Student: How does a nanobody grip a site that mixes greasy helical side chains with charged loops and exposed backbone? The target is a Toprim domain-containing protein from Bacillota.

Target sequence: MRGSDKRYAFSLPANGDNTELHLFESAIDLLSYCTLAQLQGKDWRQVHLLSLAGIHGPAADKDESAIPVALLSYLNCYPQIQRLALHLDNDEPGRLAAAMIQQQLGQTYSTVNAPPARKDVNDDLMVYRKQREAASR

Starting nanobody: QVQLQESGGGLVQAGGSLRLSCAASGYDVDYYLNGWYRQAPGKEREFVAAIIVGGRTKYADSVKGRFTISRDNAKNTVYLQMNSLKPEDTAVYYCAASRRYSGDPDYWGQGTQVTVSS

Backbone model:
């Protein structure tokens, strides 16, 4: 397999002219977010969803950590985006990547760091399902 | 190899217009911060304008409303449209690029002279 072209990561564009983009580390986390939204009665088609697909690497020096190419490509394709919600993994690499994105884009975009409660969004989905099952007896 | 080549400078009367071009190679302009700086004789180089991801722009206060930065991704070229030129706009104009959106630019062109006469 050739090296991945990080410009073409998995995404689900929003319907219409929606201005909000949600970022995930993996397609599984992105899809788990969609499932959570659906279970909570939210329409996940109202926001842009983008997986960075392991684009952020190890904890590099902030000055050398470039913004993931997939994010740059997406923002160029959808210039209407104004708001970024960061759902990267709740571990040190994920927190460093989120901080770097906020540092570099936060004066241009409205950014919100909203990491999962557990390690990743998929784990949060599993916990949510377990809680719903317990509540229904 | 990143290279930046400015063109479009020259002599123009006050109130006139010029359009500067910066032909870039070795990188894609839509993935970098691209900007224009200028340096008048005996003065420090100063920021003029920048364009970043999504086509968003920033301008120095002294040029807002008169200058417009733009890019053409197909030609990999960045432009500076300068309208309502004043003698104080006289300077060497430099195209610059950075992979990061903070700190000083990583790459510079050779510069193009703009001279605005009274």
């Amino acid at each position: 397999m050739r090296g991945s072209d990080k410009r073409y990561a998995f995404s689900l564009p929003a319907n219409g002219d929606n201005t909000e983009l949600h970022l995930f580390e993996s397609a599984i986390d992105l899809l788990s977010y969609c499932t959570l939204a659906q279970l909570q009665g939210k329409d996940w088609r109202q926001v842009h969803l983008l997986s960075l697909a392991g684009i952020h690497g190890p904890a590099a020096d902030k000055d050398e950590s470039a913004i993931p190419v997939a994010l740059l490509s997406y923002l160029n394709c959808y210039p209407q985006i104004q708001r970024l919600a960061l759902h990267l993994d709740n571990d040190e690499p994920g927190r460093l990547a989120a901080a770097m994105i906020q540092q570099q884009l936060g004066q241009t975009y409205s950014t919100v760091n909203a990491p999962p409660a557990r390690k990743d969004v998929n784990d949060d989905l599993m916990v949510y399902r377990k809680q719903r099952e317990a509540a229904s007896r | 190899q990143v290279q930046l080549q400015e063109s479009g400078g020259g002599l123009v009367q006050a109130g006139g217009s010029l359009r500067l071009s910066c032909a870039a190679s070795g990188y894609d302009v839509d993935y970098y911060l691209n900007g224009w700086y200028r340096q008048a004789p005996g003065k420090e180089r100063e920021f003029v304008a920048a364009i970043i991801v999504g086509g968003r722009t920033k301008y120095a206060d002294s040029v807002k409303g008169r200058f417009t930065i733009s890019r053409d991704n197909a030609k990999n070229t960045v432009y500076l449209q300068m309208n309502s030129l004043k003698p104080e706009d006289t300077a060497v104009y430099y195209c610059a690029a950075s992979r990061r959106y903070s700190g000083d630019p990583d790459y510079w062109g050779q510069g193009t002279q703009v001279t605005v006469s009274s």

Tutor: It has to cover nonpolar surface while finding partners for the polar groups it buries. Every structure and binding outcome here is computed, with nothing measured. Numbering runs sequentially along each chain, without an antibody scheme. Each mutant is compared with the reference, the best design so far.

Student: What does I52->K/G55->A/Y101->I do to the starting nanobody?

Tutor: Predicted binding is weaker, so the start remains the reference. In CDR3, Y101 lies against target L72, Q104 and L105; isoleucine keeps the backbone hydrogen bond to Q104 but packs against target I67 instead. In CDR2, K52 gives up target T108, while A55 gains a backbone hydrogen bond to target N76. Lost helix packing may matter, but the pose also shifts.

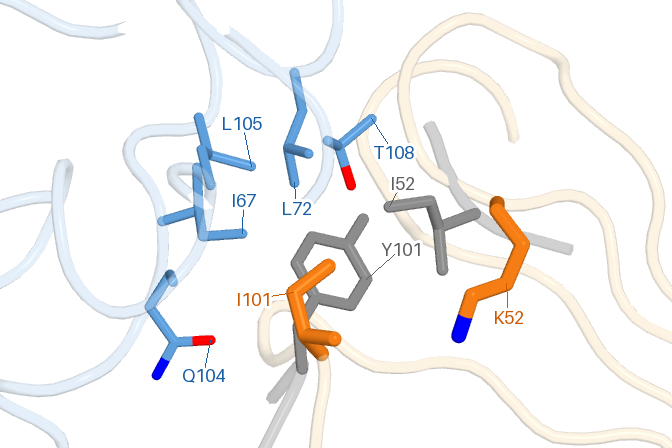
Y101->I and I52->K near target I67, L72, Q104 and T108, with old side chains gray, new ones orange and target residues blue. These views use one predicted model apiece and draw its polar contacts as dashes; some don't hold up in repeat predictions, and the text doesn't count them.

Student: And D28->Y/Y101->L?

Tutor: This pair is predicted to be beneficial and becomes the reference. In CDR1, D28 has no steady partner, whereas tyrosine rests against target R7. L101 retains target L105 and the backbone bond to Q104. The pose shifts, bringing binder V2 and Y27 onto target P58 and binder D30 into a salt bridge with R7. Broader loop coverage may help, though neither substitution can be credited alone.

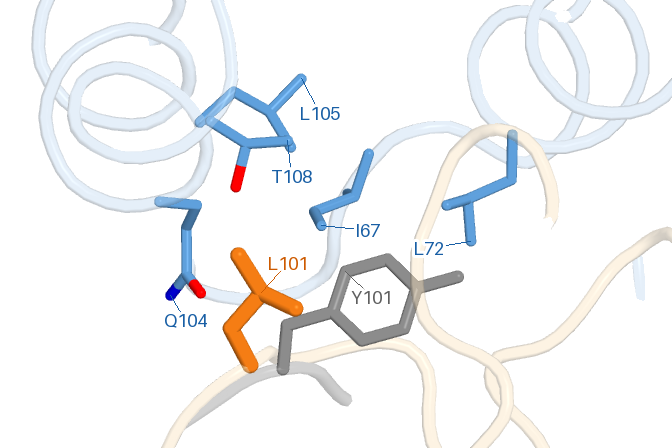
Y101->L beside target L72, Q104 and L105.

Student: What about G26->R/R56->G?

Tutor: It is expected to reduce affinity greatly. In the reference, G26 of CDR1 only grazes target P58, and R56 of CDR2 leans on target T108. Glycine would remove that packing and loosen the loop, but the mutant has no reliable pose to confirm this.

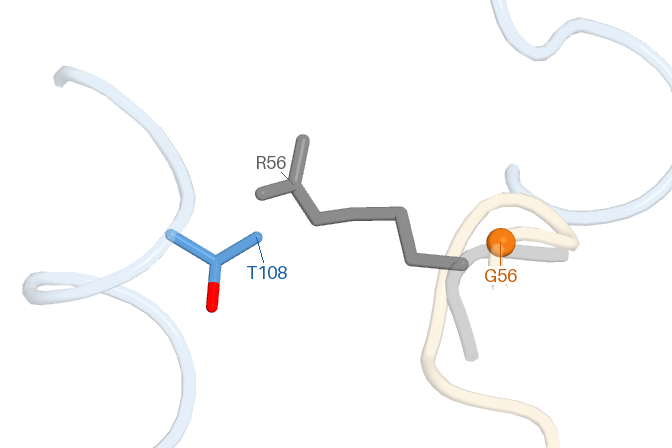
R56->G beside target T108.

Student: How does Y31->R fare?

Tutor: Predicted binding is much weaker. This CDR1 tyrosine hydrogen-bonds to the backbone of target R7 and touches R7, I55, V69 and S73. Arginine keeps only V69 and S73, and neighboring binder residues Y27, Y28 and D30 lose contacts too. A ring probably fits here better than a flexible cation near the target's own arginine.

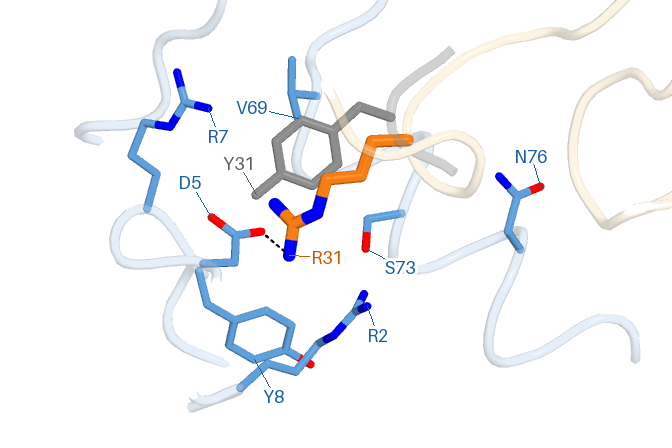
Y31->R among target R7, V69 and S73.

Student: What happens with V53->T?

Tutor: It is expected to enhance affinity, and is carried forward. In CDR2, valine touches target L72, L75, L105, T108 and Y109. Threonine, similar in shape, keeps L75 and Y109 and adds a hydrogen bond to Y109, suggesting that this hydrophobic patch has a polar edge. Elsewhere, binder R100 gains a hydrogen bond to target S65, while binder Y28 loses its packing against R7.

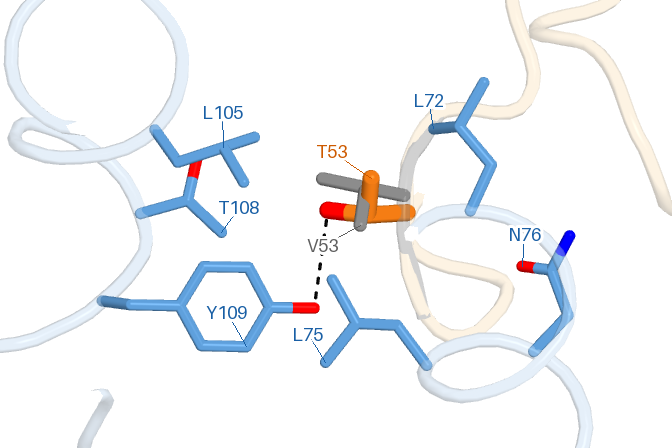
V53->T near target L72, L75 and Y109.

Student: And Y32->I/R100->N?

Tutor: That mutant is predicted to be strongly deleterious. Y32 in CDR1 contacts target P58 and hydrogen-bonds to D61, while R100 in CDR3 forms a salt bridge with target D63. Losing both hydroxyl and charge plausibly leaves this acidic loop underserved, although the mutant's placement is uncertain.

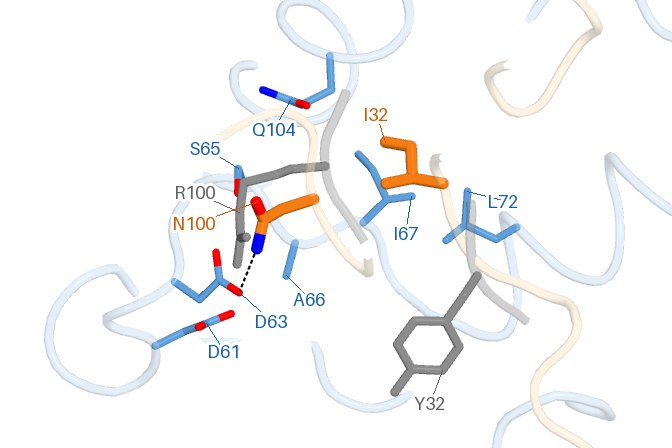
R100->N and Y32->I with target D61, D63 and S65.

Student: What comes of Y28->F/G54->T/R99->G?

Tutor: Predicted affinity falls sharply, with no dependable pose. R99 in CDR3 normally pairs with target D61, hydrogen-bonds to the backbone of D61 and I67, and lies along A66, V69 and L72. Deleting that side chain is the obvious suspect. However, binder G54 also supplies a backbone bond to target N76, whereas binder Y28 makes only glancing contact.

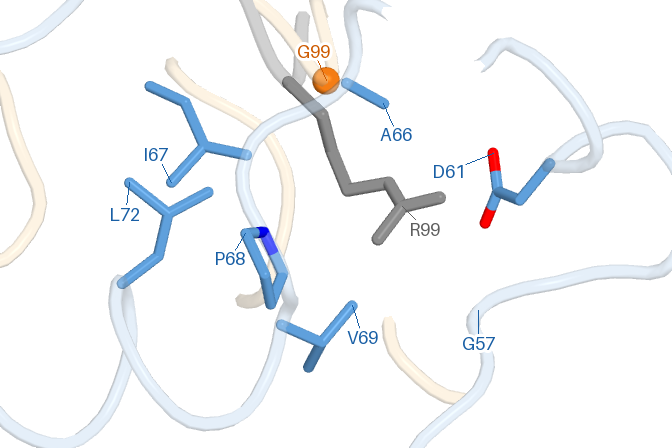
R99->G overlaid on the reference pose, near target D61, I67 and V69.

Student: How about D30->L/G54->W/R56->S?

Tutor: Binding is predicted to be far weaker. Binder D30 and G54 both make backbone hydrogen bonds to target N76, and binder R56 now touches target T108 and hydrogen-bonds to Y109. Tryptophan may crowd the helix, and serine may fall short of Y109, but the mutant cannot be placed with confidence.

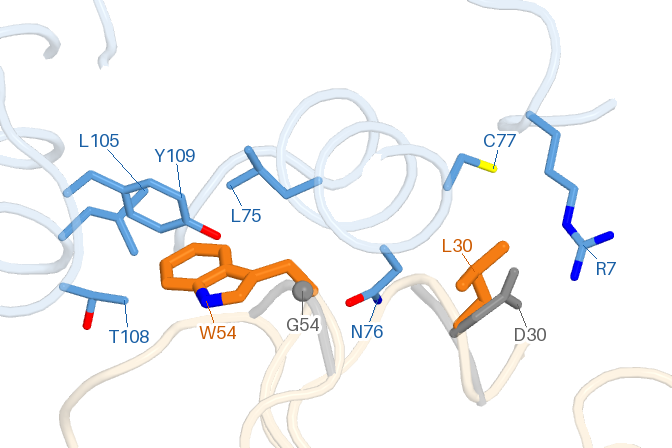
G54->W and D30->L overlaid on the reference pose, near target R7, L75 and N76.

Student: And R56->H/R100->P?

Tutor: A large loss of affinity is expected, and the pose is unresolved. Histidine has less reach toward target Y109, while proline cannot replace the salt bridge to target D63 and constrains the CDR3 backbone. Either could be responsible.

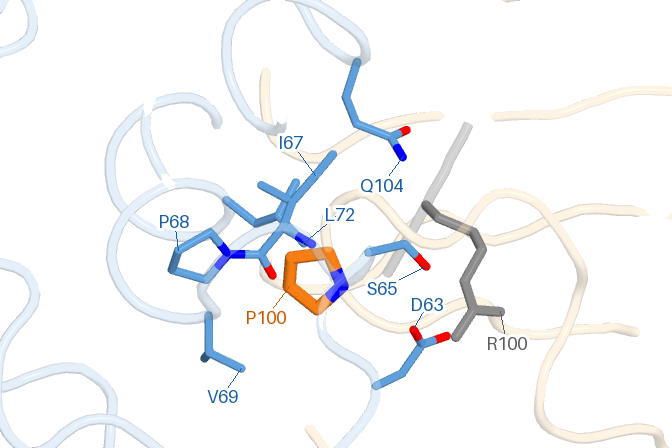
R100->P overlaid on the reference pose, near target D63 and S65.

Student: What does Y31->R/R99->D do?

Tutor: It is predicted to be highly deleterious. Y31->R already fares badly alone, and aspartate at binder position 99 would face target D61 with a like charge. Without a trustworthy pose, that repulsion remains an inference.

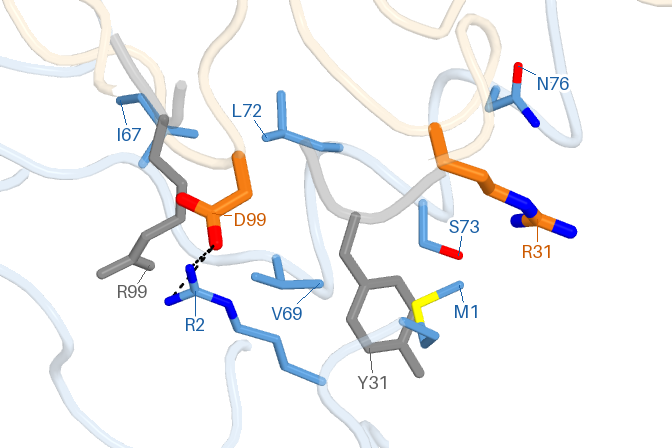
R99->D and Y31->R with target I67, V69 and S73.

Student: And Y32->I/R99->H?

Tutor: Predicted binding is again much weaker, with no settled pose. Both original side chains engage target D61. Isoleucine's side chain cannot hydrogen-bond, and histidine is shorter than arginine and mostly neutral, so that carboxylate probably loses its partners.

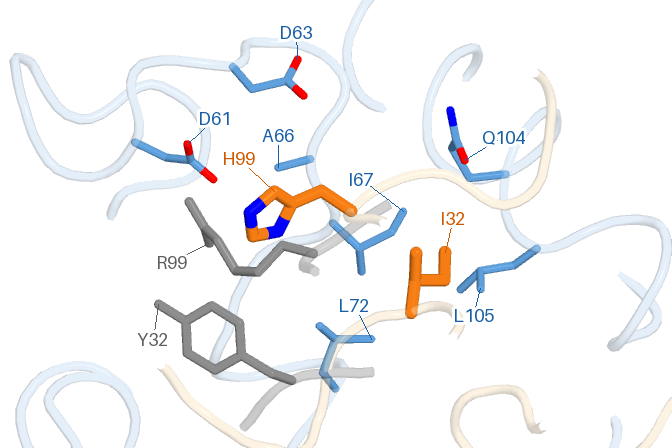
R99->H and Y32->I with target D61, A66 and I67.

Student: What about Y28->D/T53->V/R99->L?

Tutor: This is expected to reduce affinity severely. Two substitutions restore starting residues, removing the Y28 ring and the T53 hydrogen bond to target Y109. Leucine could mimic the nonpolar stem of R99, but not its charged tip. The mutant's own contacts are too uncertain to interpret.

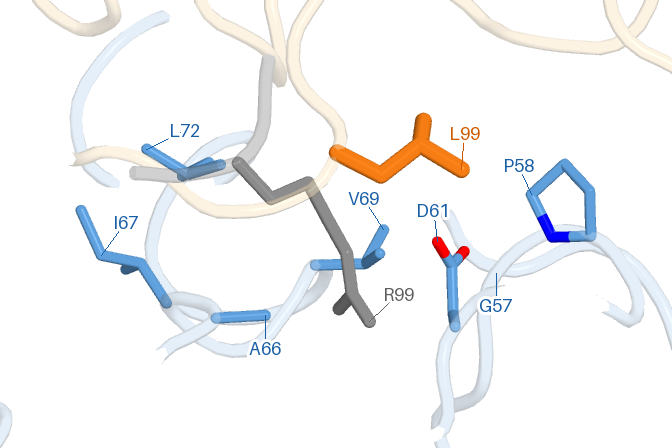
R99->L overlaid on the reference pose, near target D61, A66 and V69.

Student: How does Y27->F/R99->Y turn out?

Tutor: It too is predicted to be strongly deleterious, and lacks a convincing pose. Phenylalanine preserves the CDR1 ring that meets target P58, so suspicion falls on binder position 99, where tyrosine cannot form the salt bridge.

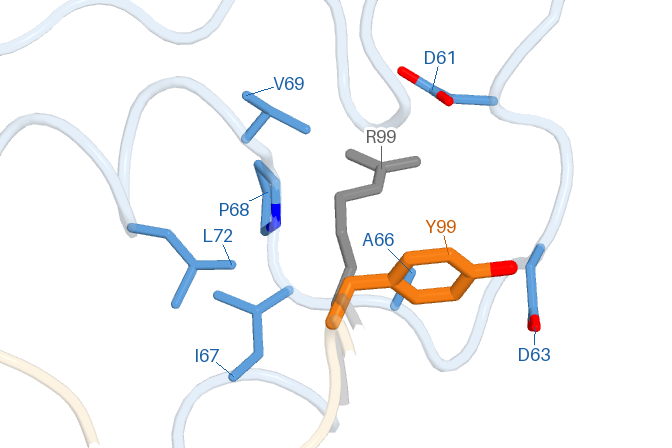
R99->Y with target D61, I67 and L72.

Student: And D30->I/Y31->H/T57->L?

Tutor: Predicted binding is stronger, making this the reference. I30 keeps the backbone bond to target N76 and adds packing against R7, Y8, S73 and N76. H31 preserves a ring, the bond to target R7's backbone and contact with V69. Position 57 in CDR2 has no steady contact before or after. Meanwhile, binder G55 takes over G54's bond to N76, and binder T53 loses its hydrogen bond to Y109. The extra CDR1 packing is a plausible cause, but no substitution is isolated.

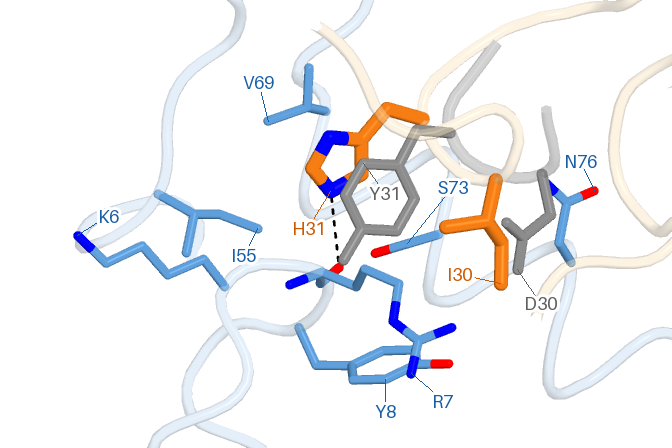
Y31->H and D30->I among target R7, Y8, V69 and N76.

Student: What does Y32->K/G54->R do?

Tutor: It is expected to reduce affinity greatly. Binder Y32 hydrogen-bonds to target D61, and binder G54 sits just off target L75, N76, P79 and Y109. Lysine could in principle pair with D61, but arginine may find no room in glycine's place. No reliable pose settles the matter.

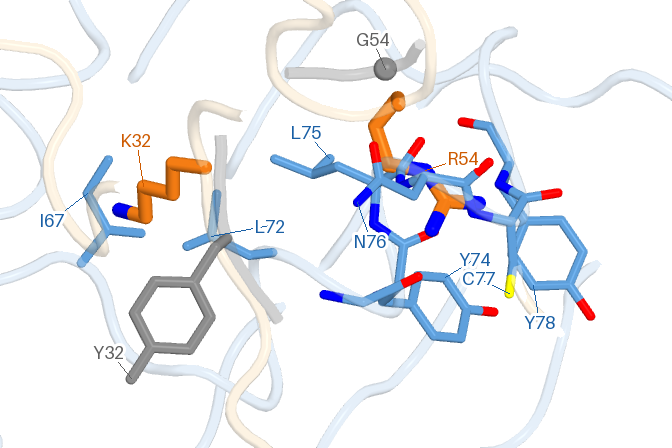
G54->R and Y32->K overlaid on the reference pose, near target I67, L75 and N76.

Student: Which design comes out best overall?

Tutor: The one carrying D28->Y/D30->I/Y31->H/V53->T/T57->L/Y101->L. Its predicted binding is far stronger than the start's, and its interface is modelled confidently.

Final sequence: QVQLQESGGGLVQAGGSLRLSCAASGYYVIHYLNGWYRQAPGKEREFVAAIITGGRLKYADSVKGRFTISRDNAKNTVYLQMNSLKPEDTAVYYCAASRRLSGDPDYWGQGTQVTVSS

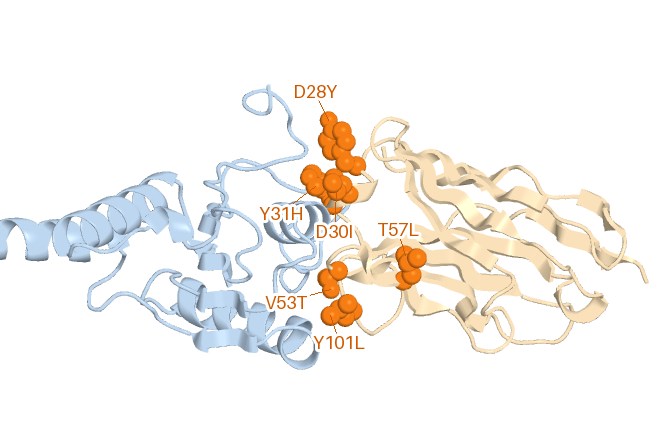
The final complex, with the target pale blue, the binder pale orange and side chains that differ from the start as orange spheres.

Student: So what does this target want from a binder?

Tutor: For the target's acidic loop, the predictions favor binder arginines at 99 and 100, pairing with D61 and D63, supported by hydrogen bonds from binder Y32 and Y107. Around target R7, they favor rings at binder positions 28 and 31 and a branched nonpolar residue at 30. Along the helices, they favor a small threonine at 53 and a long arginine at 56 beside target Y109, plus backbone hydrogen bonds to target N76 and Q104.

They disfavor arginine at binder position 31, and apparently also bulk at 54 or replacing Y32, R56, R99 or R100. Only V53->T and Y31->R appear as single substitutions, so the other preferences are inferred from combinations.